Mutating a nanobody against a GIY-YIG domain protein

The target was a GIY-YIG domain-containing protein from the Patescibacteria group: MKFYYVYLLYNPKKNFIYIGYSENLKQRVQEHDKGKVKSTKFYTPLKLIFYEAYPTRSDAQRREKYLKSNKGRTTLMTMMKDFFEKG

The starting nanobody, numbered sequentially like the target, was: EVQLVESGGGLVQAGDSLRLSCTASGRTFRRLSRAWFRQAPGKEREFVSVINYDGSSTDYADSVRGRFSISADSAKNTVYLQMNSLKPEDTAVYYCAVVVKLGDDGEYTPAFVYHWGQGTQVTVSS

This is the structural model for those sequences.
């Protein structure tokens, strides 16, 4: 079964969270780390801190869109509450 | 349960310096940046300065760059704002905040704030 991923990358020094969608998560994370992605190239190094997988593309894309919304920002902080609270 | 407590505000004359403190208690967001915002009477809250959680990166609004300095003492869970060469236009309530930047939208706005402090008044007389 093919999975479709929604993932979070994080740079604590630049205080930056990136929300992404990918069908090949490992390859996409490597592209970010090598500075090959326009939207994140100035925020490297990035660490993968979360991902979730969906068996349908549309469910993953809907989730990505939600997490990028203002309401989704609140959800994002709750999802990773202990990670952000603990140093 | 998370509290941010600002202190160090007061009434000063133009040209004076003042140091604000922000101490976190309870659950803290140690991996998130701390920022200062301010709100002048009748105006929106505006970004002043930000420091990342380990103190290695700082940024400032153009209106305060070169006059204000942000720093951190992680052992005390405290962030400081050193305000030099104060002007009457710096008069405002100053708020400590926990922030995170989601995407690259340029300047920090109140929309990036996850948690606000109570605020401390700074008044600069001419």
């Amino acid at each position: 079964m093919k999975f479709y991923y929604v993932y979070l990358l994080y740079n604590p020094k630049k205080n930056f969270i990136y929300i992404g969608y990918s069908e090949n998560l490992k390859q996409r994370v490597q592209e970010h780390d090598k500075g090959k992605v326009k939207s994140t190239k100035f925020y490297t190094p990035l660490k993968l801190i979360f991902y979730e997988a969906y068996p349908t593309r549309s469910d993953a894309q809907r989730r990505e869109k939600y997490l990028k919304s203002n309401k989704g920002r609140t959800t994002l902080m709750t999802m990773m509450k202990d990670f952000f609270e603990k140093g | 349960e998370v509290q941010l407590v600002e202190s160090g505000g007061g009434l000063v004359q133009a040209g004076d310096s003042l140091r604000l403190s922000c101490t976190a208690s309870g659950r803290t967001f140690r991996r998130l940046s701390r920022a200062w915002f301010r709100q002048a009477p009748g105006k929106e809250r505006e970004f002043v300065s930000v420091i990342n959680y380990d103190g290695s990166s700082t940024d400032y609004a153009d209106s305060v760059r070169g006059r204000f300095s942000i720093s951190a003492d992680s052992a005390k869970n405290t962030v400081y704002l050193q305000m030099n060469s104060l002007k009457p236009e710096d008069t405002a309530v100053y708020y400590c905040a926990v922030v995170v930047k989601l995407g690259d939208d340029g300047e920090y706005t109140p929309a990036f704030v996850y948690h606000w402090g109570q605020g401390t008044q700074v008044t600069v007389s001419s």

Every structure and outcome here reflects a computer prediction, not a lab measurement.

Given Arg27→Gln and Leu32→Ile in CDR1, the first variant was expected to bind less well than its parent, the best design so far. Arg27 had formed salt bridges with target Asp82 and Glu85, and Leu32 had rested against target Phe84. Neutral glutamine cannot form those bridges, but the variant could not be placed reliably and either mutation could have been responsible.

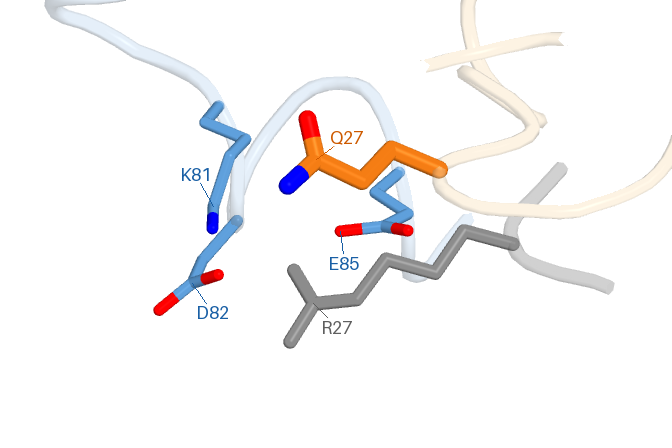
Arg27→Gln near target Lys81, Asp82 and Glu85, with the old side chain gray, the new one orange and target residues blue. The close-ups each come from a single predicted structure, whose polar contacts are dashed; only those that persist from model to model count as bonds in the text.

Next came Arg31→Ser in CDR1 with Asn52→Arg in CDR2, and the result was a looser predicted binder. Arg31 had lain against target Phe83 and Phe84 and hydrogen-bonded to the Phe83 backbone, while Asn52 had bonded to the backbone of target Lys13. No dependable pose emerged. Serine may have been too short, or arginine unwelcome beside a lysine.

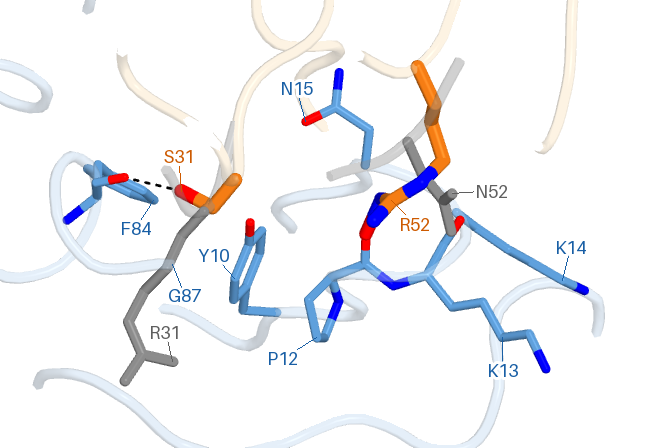
Arg31→Ser and Asn52→Arg with target Tyr10, Lys13, Asn15 and Phe84.

Asp104→Glu in CDR3 left predicted binding about where it was. Aspartate had only grazed target Phe16 and Tyr43, and glutamate grazed just Phe16, so the extra length found little to do. The parent stayed.

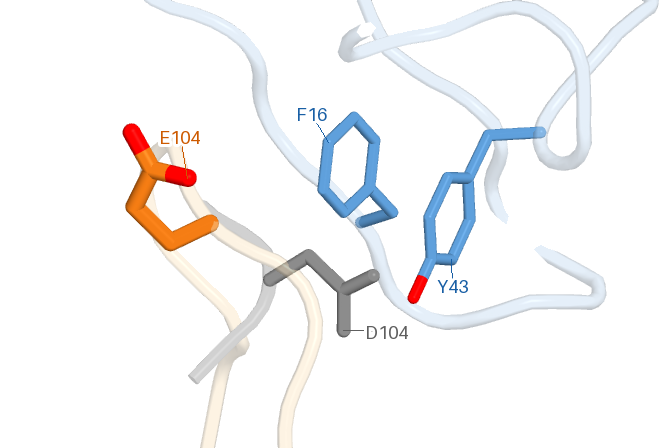
Asp104→Glu beside target Phe16 and Tyr43.

With Asp105→Pro in CDR3, the variant was expected to match the parent. Asp105 had no consistent target contact to lose, although the proline variant's pose was too uncertain to interpret. It was not kept.

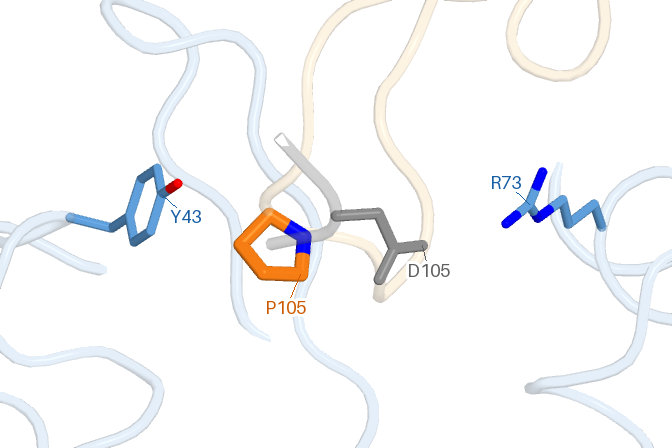
Asp105→Pro overlaid on the parent's pose, near target Tyr43 and Arg73.

Pairing Asn52→Tyr in CDR2 with Val99→Ser in CDR3 gave a weaker predicted binder. In the parent, Asn52 bonded to the target's Lys13 backbone and the Val99 backbone bonded to target Asn15. Both replacements tried at position 52 were bulkier, which hinted at limited room, but neither was tested alone and this pose was also unreliable.

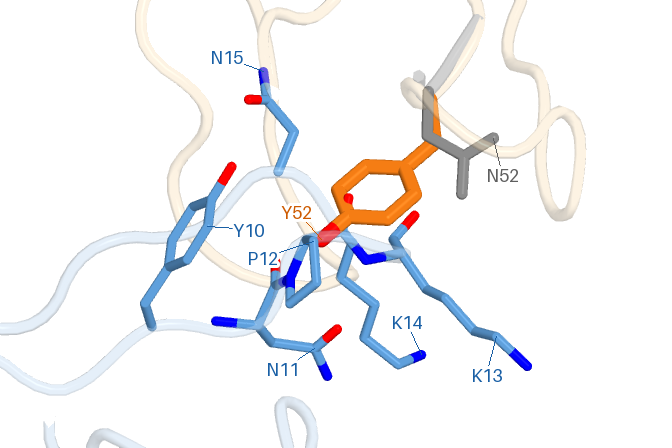
Asn52→Tyr overlaid on the parent's pose, near target Pro12, Lys13 and Asn15.

Asp104→Ser made little difference to computed binding. Serine brushed target Phe16 and Tyr43 just as aspartate had, suggesting that the charge contributed little in this parent, which again stayed.

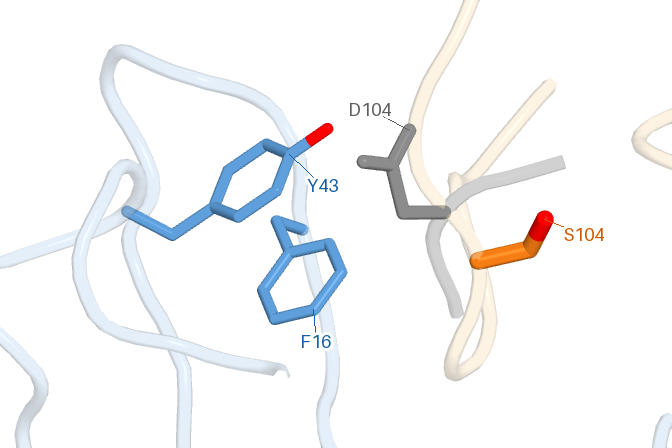
Asp104→Ser beside target Phe16 and Tyr43.

Given Asp105→Tyr and Ala111→Arg in CDR3, the variant was expected to surpass the parent. Where aspartate had made no lasting contact, Tyr105 lay against target Phe16, Ser39 and Tyr43 and bonded to the Ser39 backbone, a plausible setting for an aromatic ring with a hydroxyl. Arg111 only skimmed target Arg73, losing alanine's backbone bond, but binder Asp104 gained a salt bridge to that arginine. The credit could not be divided, and both mutations were carried forward.

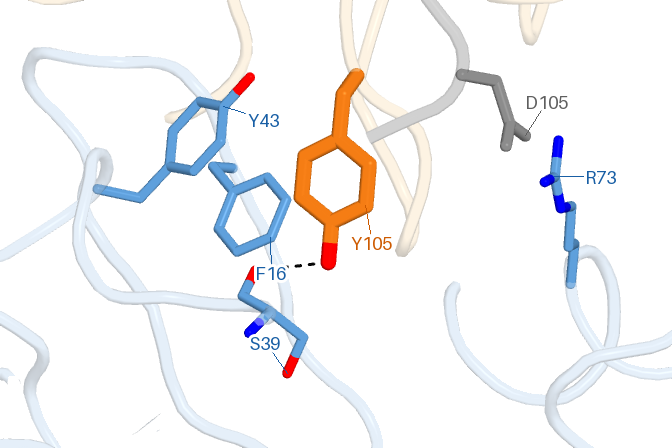
Asp105→Tyr with target Phe16, Ser39, Tyr43 and Arg73.

The combination of Ser33→Glu in CDR1 and Tyr108→Trp in CDR3 produced a far looser predicted binder, with no trustworthy pose. Both original residues had hydrogen-bonded to target Asn15. Larger side chains may have crowded it, and tryptophan also lacks tyrosine's hydroxyl.

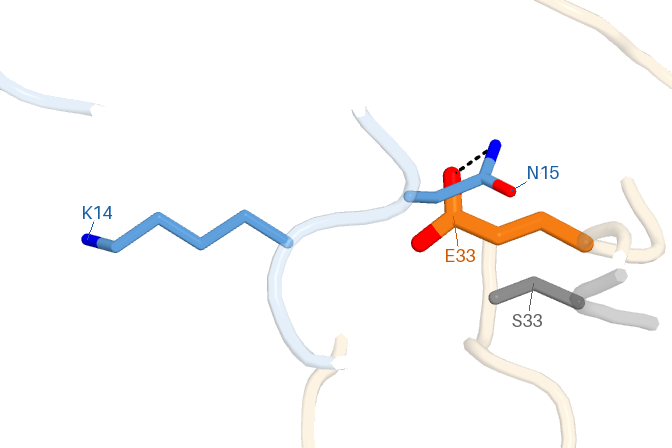
Ser33→Glu near target Lys14 and Asn15.

Tyr53→Phe in CDR2 left modelled binding essentially unchanged. Tyrosine had leaned on target Pro12, whereas phenylalanine made no persistent contact, so that interaction seemed to matter little. Tyrosine stayed.

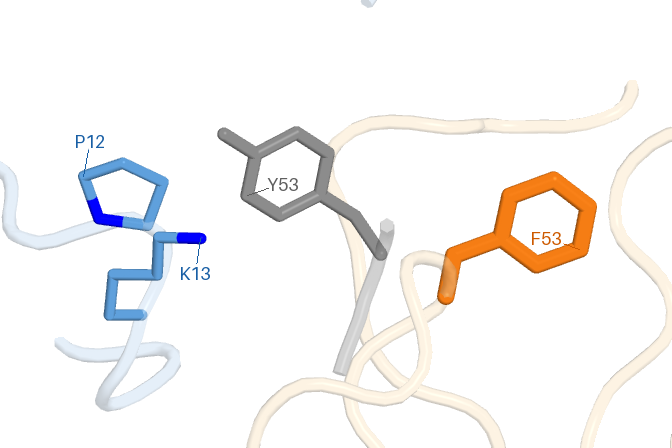
Tyr53→Phe near target Pro12 and Lys13.

With Ser33→Gly alone, the variant was expected to bind better than the parent, and it took over that role. Glycine gave up serine's side-chain contacts with target Asn15 but kept the backbone hydrogen bond. Binder Val100 now touched Asn15 too, though Leu102 and Tyr105 lost some contacts. Removing the side chain may have let Asn15 settle more comfortably against the binder.

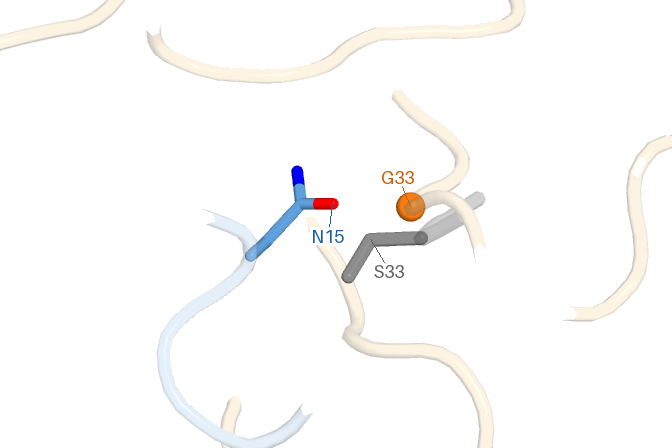
Ser33→Gly beside target Asn15.

Phe29→Trp in CDR1 was evaluated with Tyr108→Trp, and the result was a looser predicted binder. Phe29 had bonded to target Glu85 through its backbone, whereas Trp29 pressed against Lys81, Phe84 and Glu85. Trp108 touched target Asn15 without tyrosine's hydrogen bond, and binder Val99 lost its own bond to Asn15. The added bulk apparently did not repay the lost polar contacts.

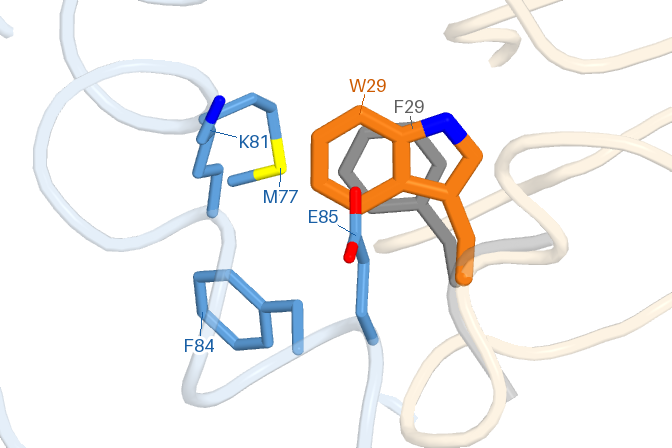
Phe29→Trp with target Met77, Lys81, Phe84 and Glu85.

Phe29→Gly on its own weakened predicted binding. The backbone bond to target Glu85 disappeared, and glycine made only glancing contact with Phe84 and Glu85. Since tryptophan had lost that bond too, phenylalanine may have been the size that held CDR1 in a suitable shape.

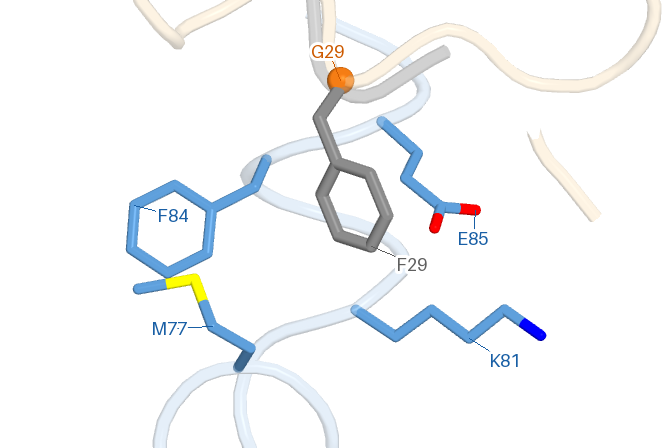
Phe29→Gly with target Met77, Lys81, Phe84 and Glu85.

Given Val100→Leu and the reversion Tyr105→Asp, both in CDR3, the variant was expected to equal the parent. Leucine kept valine's contacts with target Asn15 and Ile17 but traded Met77 for Phe16. Asp105 lost tyrosine's hold on target Ser39 and scarcely reached Tyr43. Either the changes offset each other or Tyr105 mattered less than its contacts suggested. Neither was kept.

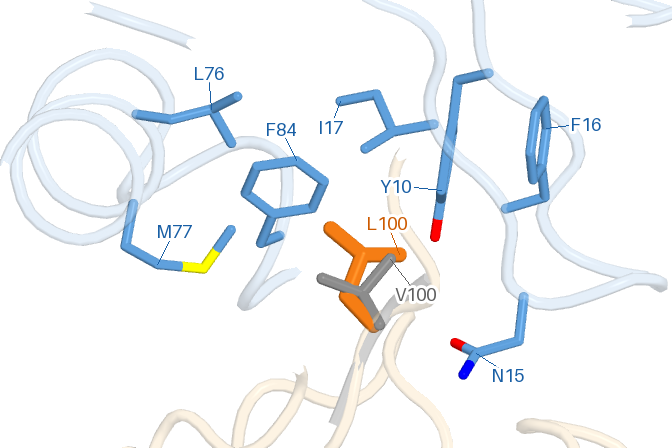
Val100→Leu with target Asn15, Phe16, Ile17 and Met77.

The CDR3 pair Leu102→Thr and Gly103→Gln gave a tighter predicted binder and became the parent. Threonine kept leucine's contact with target Arg73 but let go of Ile17. Gln103 preserved glycine's backbone pairing with Ile17 while reaching target Tyr18, Ile19 and Lys68 and bonding to the Ile19 backbone. A long side chain with an amide tip plausibly suited this exposed strand, although it was never tested without Thr102.

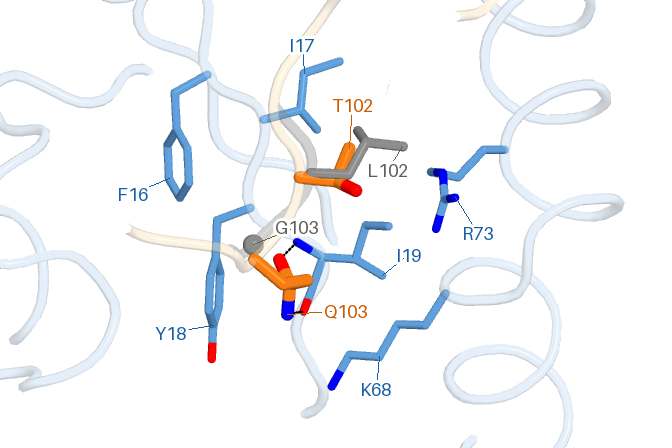
Gly103→Gln and Leu102→Thr with target Ile17, Tyr18, Ile19, Lys68 and Arg73.

Together, Phe29→Gly and Gly33→Leu in CDR1 sharply weakened computed binding. Position 29 lost its bond to target Glu85 and the packing against Met77 and Phe84 that it had in this parent. Leu33 touched target Asn15 but lacked glycine's backbone bond, and binder Arg31 and Asn52 lost hydrogen bonds as well. Gly29 had already been costly alone, and leucine probably added crowding at Asn15.

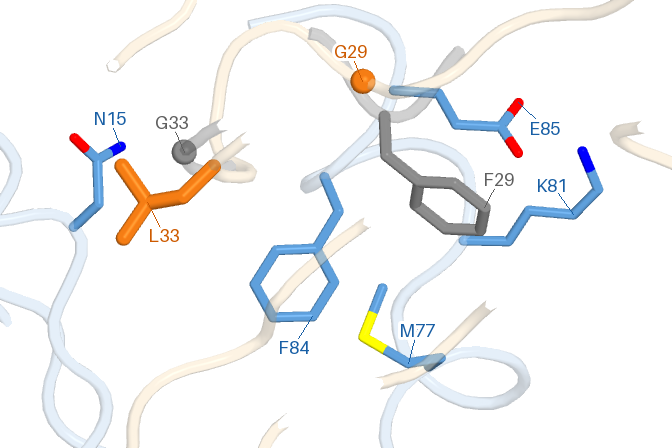
Phe29→Gly and Gly33→Leu with target Asn15, Met77, Phe84 and Glu85.

With Val100→Ile and Gly106→Pro in CDR3, the variant was expected to outdo the parent, and both were carried forward. Isoleucine touched the same target residues as valine did in this parent: Asn15, Phe16, Ile17 and Met77. Proline merely brushed target Tyr43, where glycine had no regular contact. Binder Asp104 gained a salt bridge with target Lys68, while Gln103 lost its backbone pairing with Ile17. A fuller hydrophobic fit or a stiffer loop might have helped, but the contacts did not settle which.

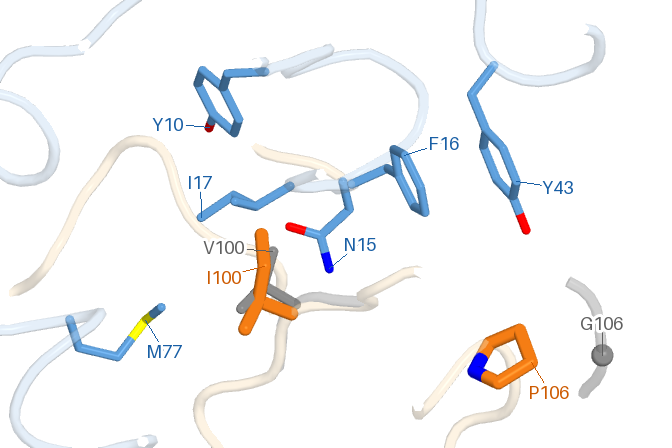
Val100→Ile and Gly106→Pro with target Asn15, Phe16, Ile17, Tyr43 and Met77.

Phe112→Asn with Tyr114→His, both in CDR3, yielded a binder predicted to be about as tight as the parent. Phe112 had rested on target Asn70 and Arg73, whereas Asn112 made a backbone bond to Arg73. His114 kept tyrosine's contact with target Met77 and hydrogen-bonded to Thr74 instead of just resting on it. Polar contacts seemed able to replace some aromatic packing here, without a net gain, so the parent stayed.

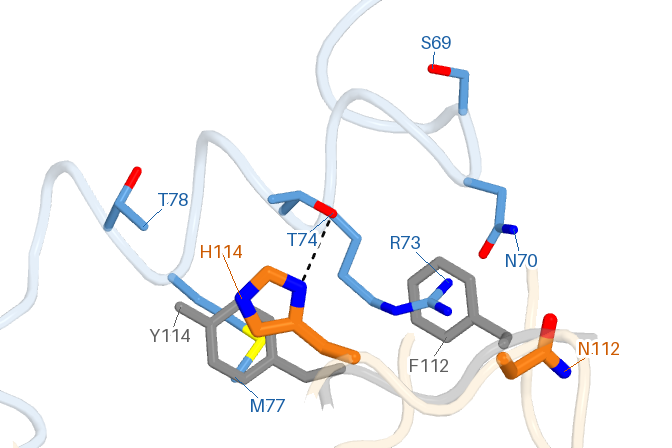
Phe112→Asn and Tyr114→His with target Asn70, Arg73, Thr74 and Met77.

The best design overall carried Ser33→Gly, Val100→Ile, Leu102→Thr, Gly103→Gln, Asp105→Tyr, Gly106→Pro and Ala111→Arg. It had a confidently modelled interface and was predicted to bind far better than the starting nanobody.

Its sequence was: EVQLVESGGGLVQAGDSLRLSCTASGRTFRRLGRAWFRQAPGKEREFVSVINYDGSSTDYADSVRGRFSISADSAKNTVYLQMNSLKPEDTAVYYCAVVIKTQDYPEYTPRFVYHWGQGTQVTVSS

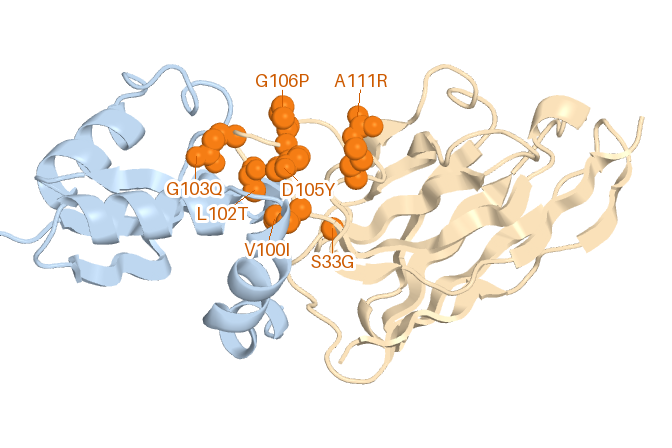
The final complex, with the target pale blue, the binder pale orange and the side chains that differ from the start as orange spheres.

Overall, the predictions favored a binder that followed the target's strand from Asn15 to Ile19 with CDR3. That meant backbone pairing through binder Lys101, a branched hydrophobic residue at 100 against target Ile17 and Met77, and glutamine at 103, alongside Thr102, reaching the Ile19 backbone. Around target Asn15 they favored glycine at binder position 33 and a hydrogen-bonding tyrosine at 108.

On the target's stretch from Lys81 to Glu85, they favored keeping Phe29, along with Arg27 for the acidic residues and Arg31 and Leu32 against Phe84, though those last three were only changed in paired variants. Binder positions 53, 104, 105, 112 and 114 tolerated some substitution. The predictions argued against bulk at 33 and glycine at 29 and, less certainly, against tryptophan at 29 or 108 and large replacements for Asn52.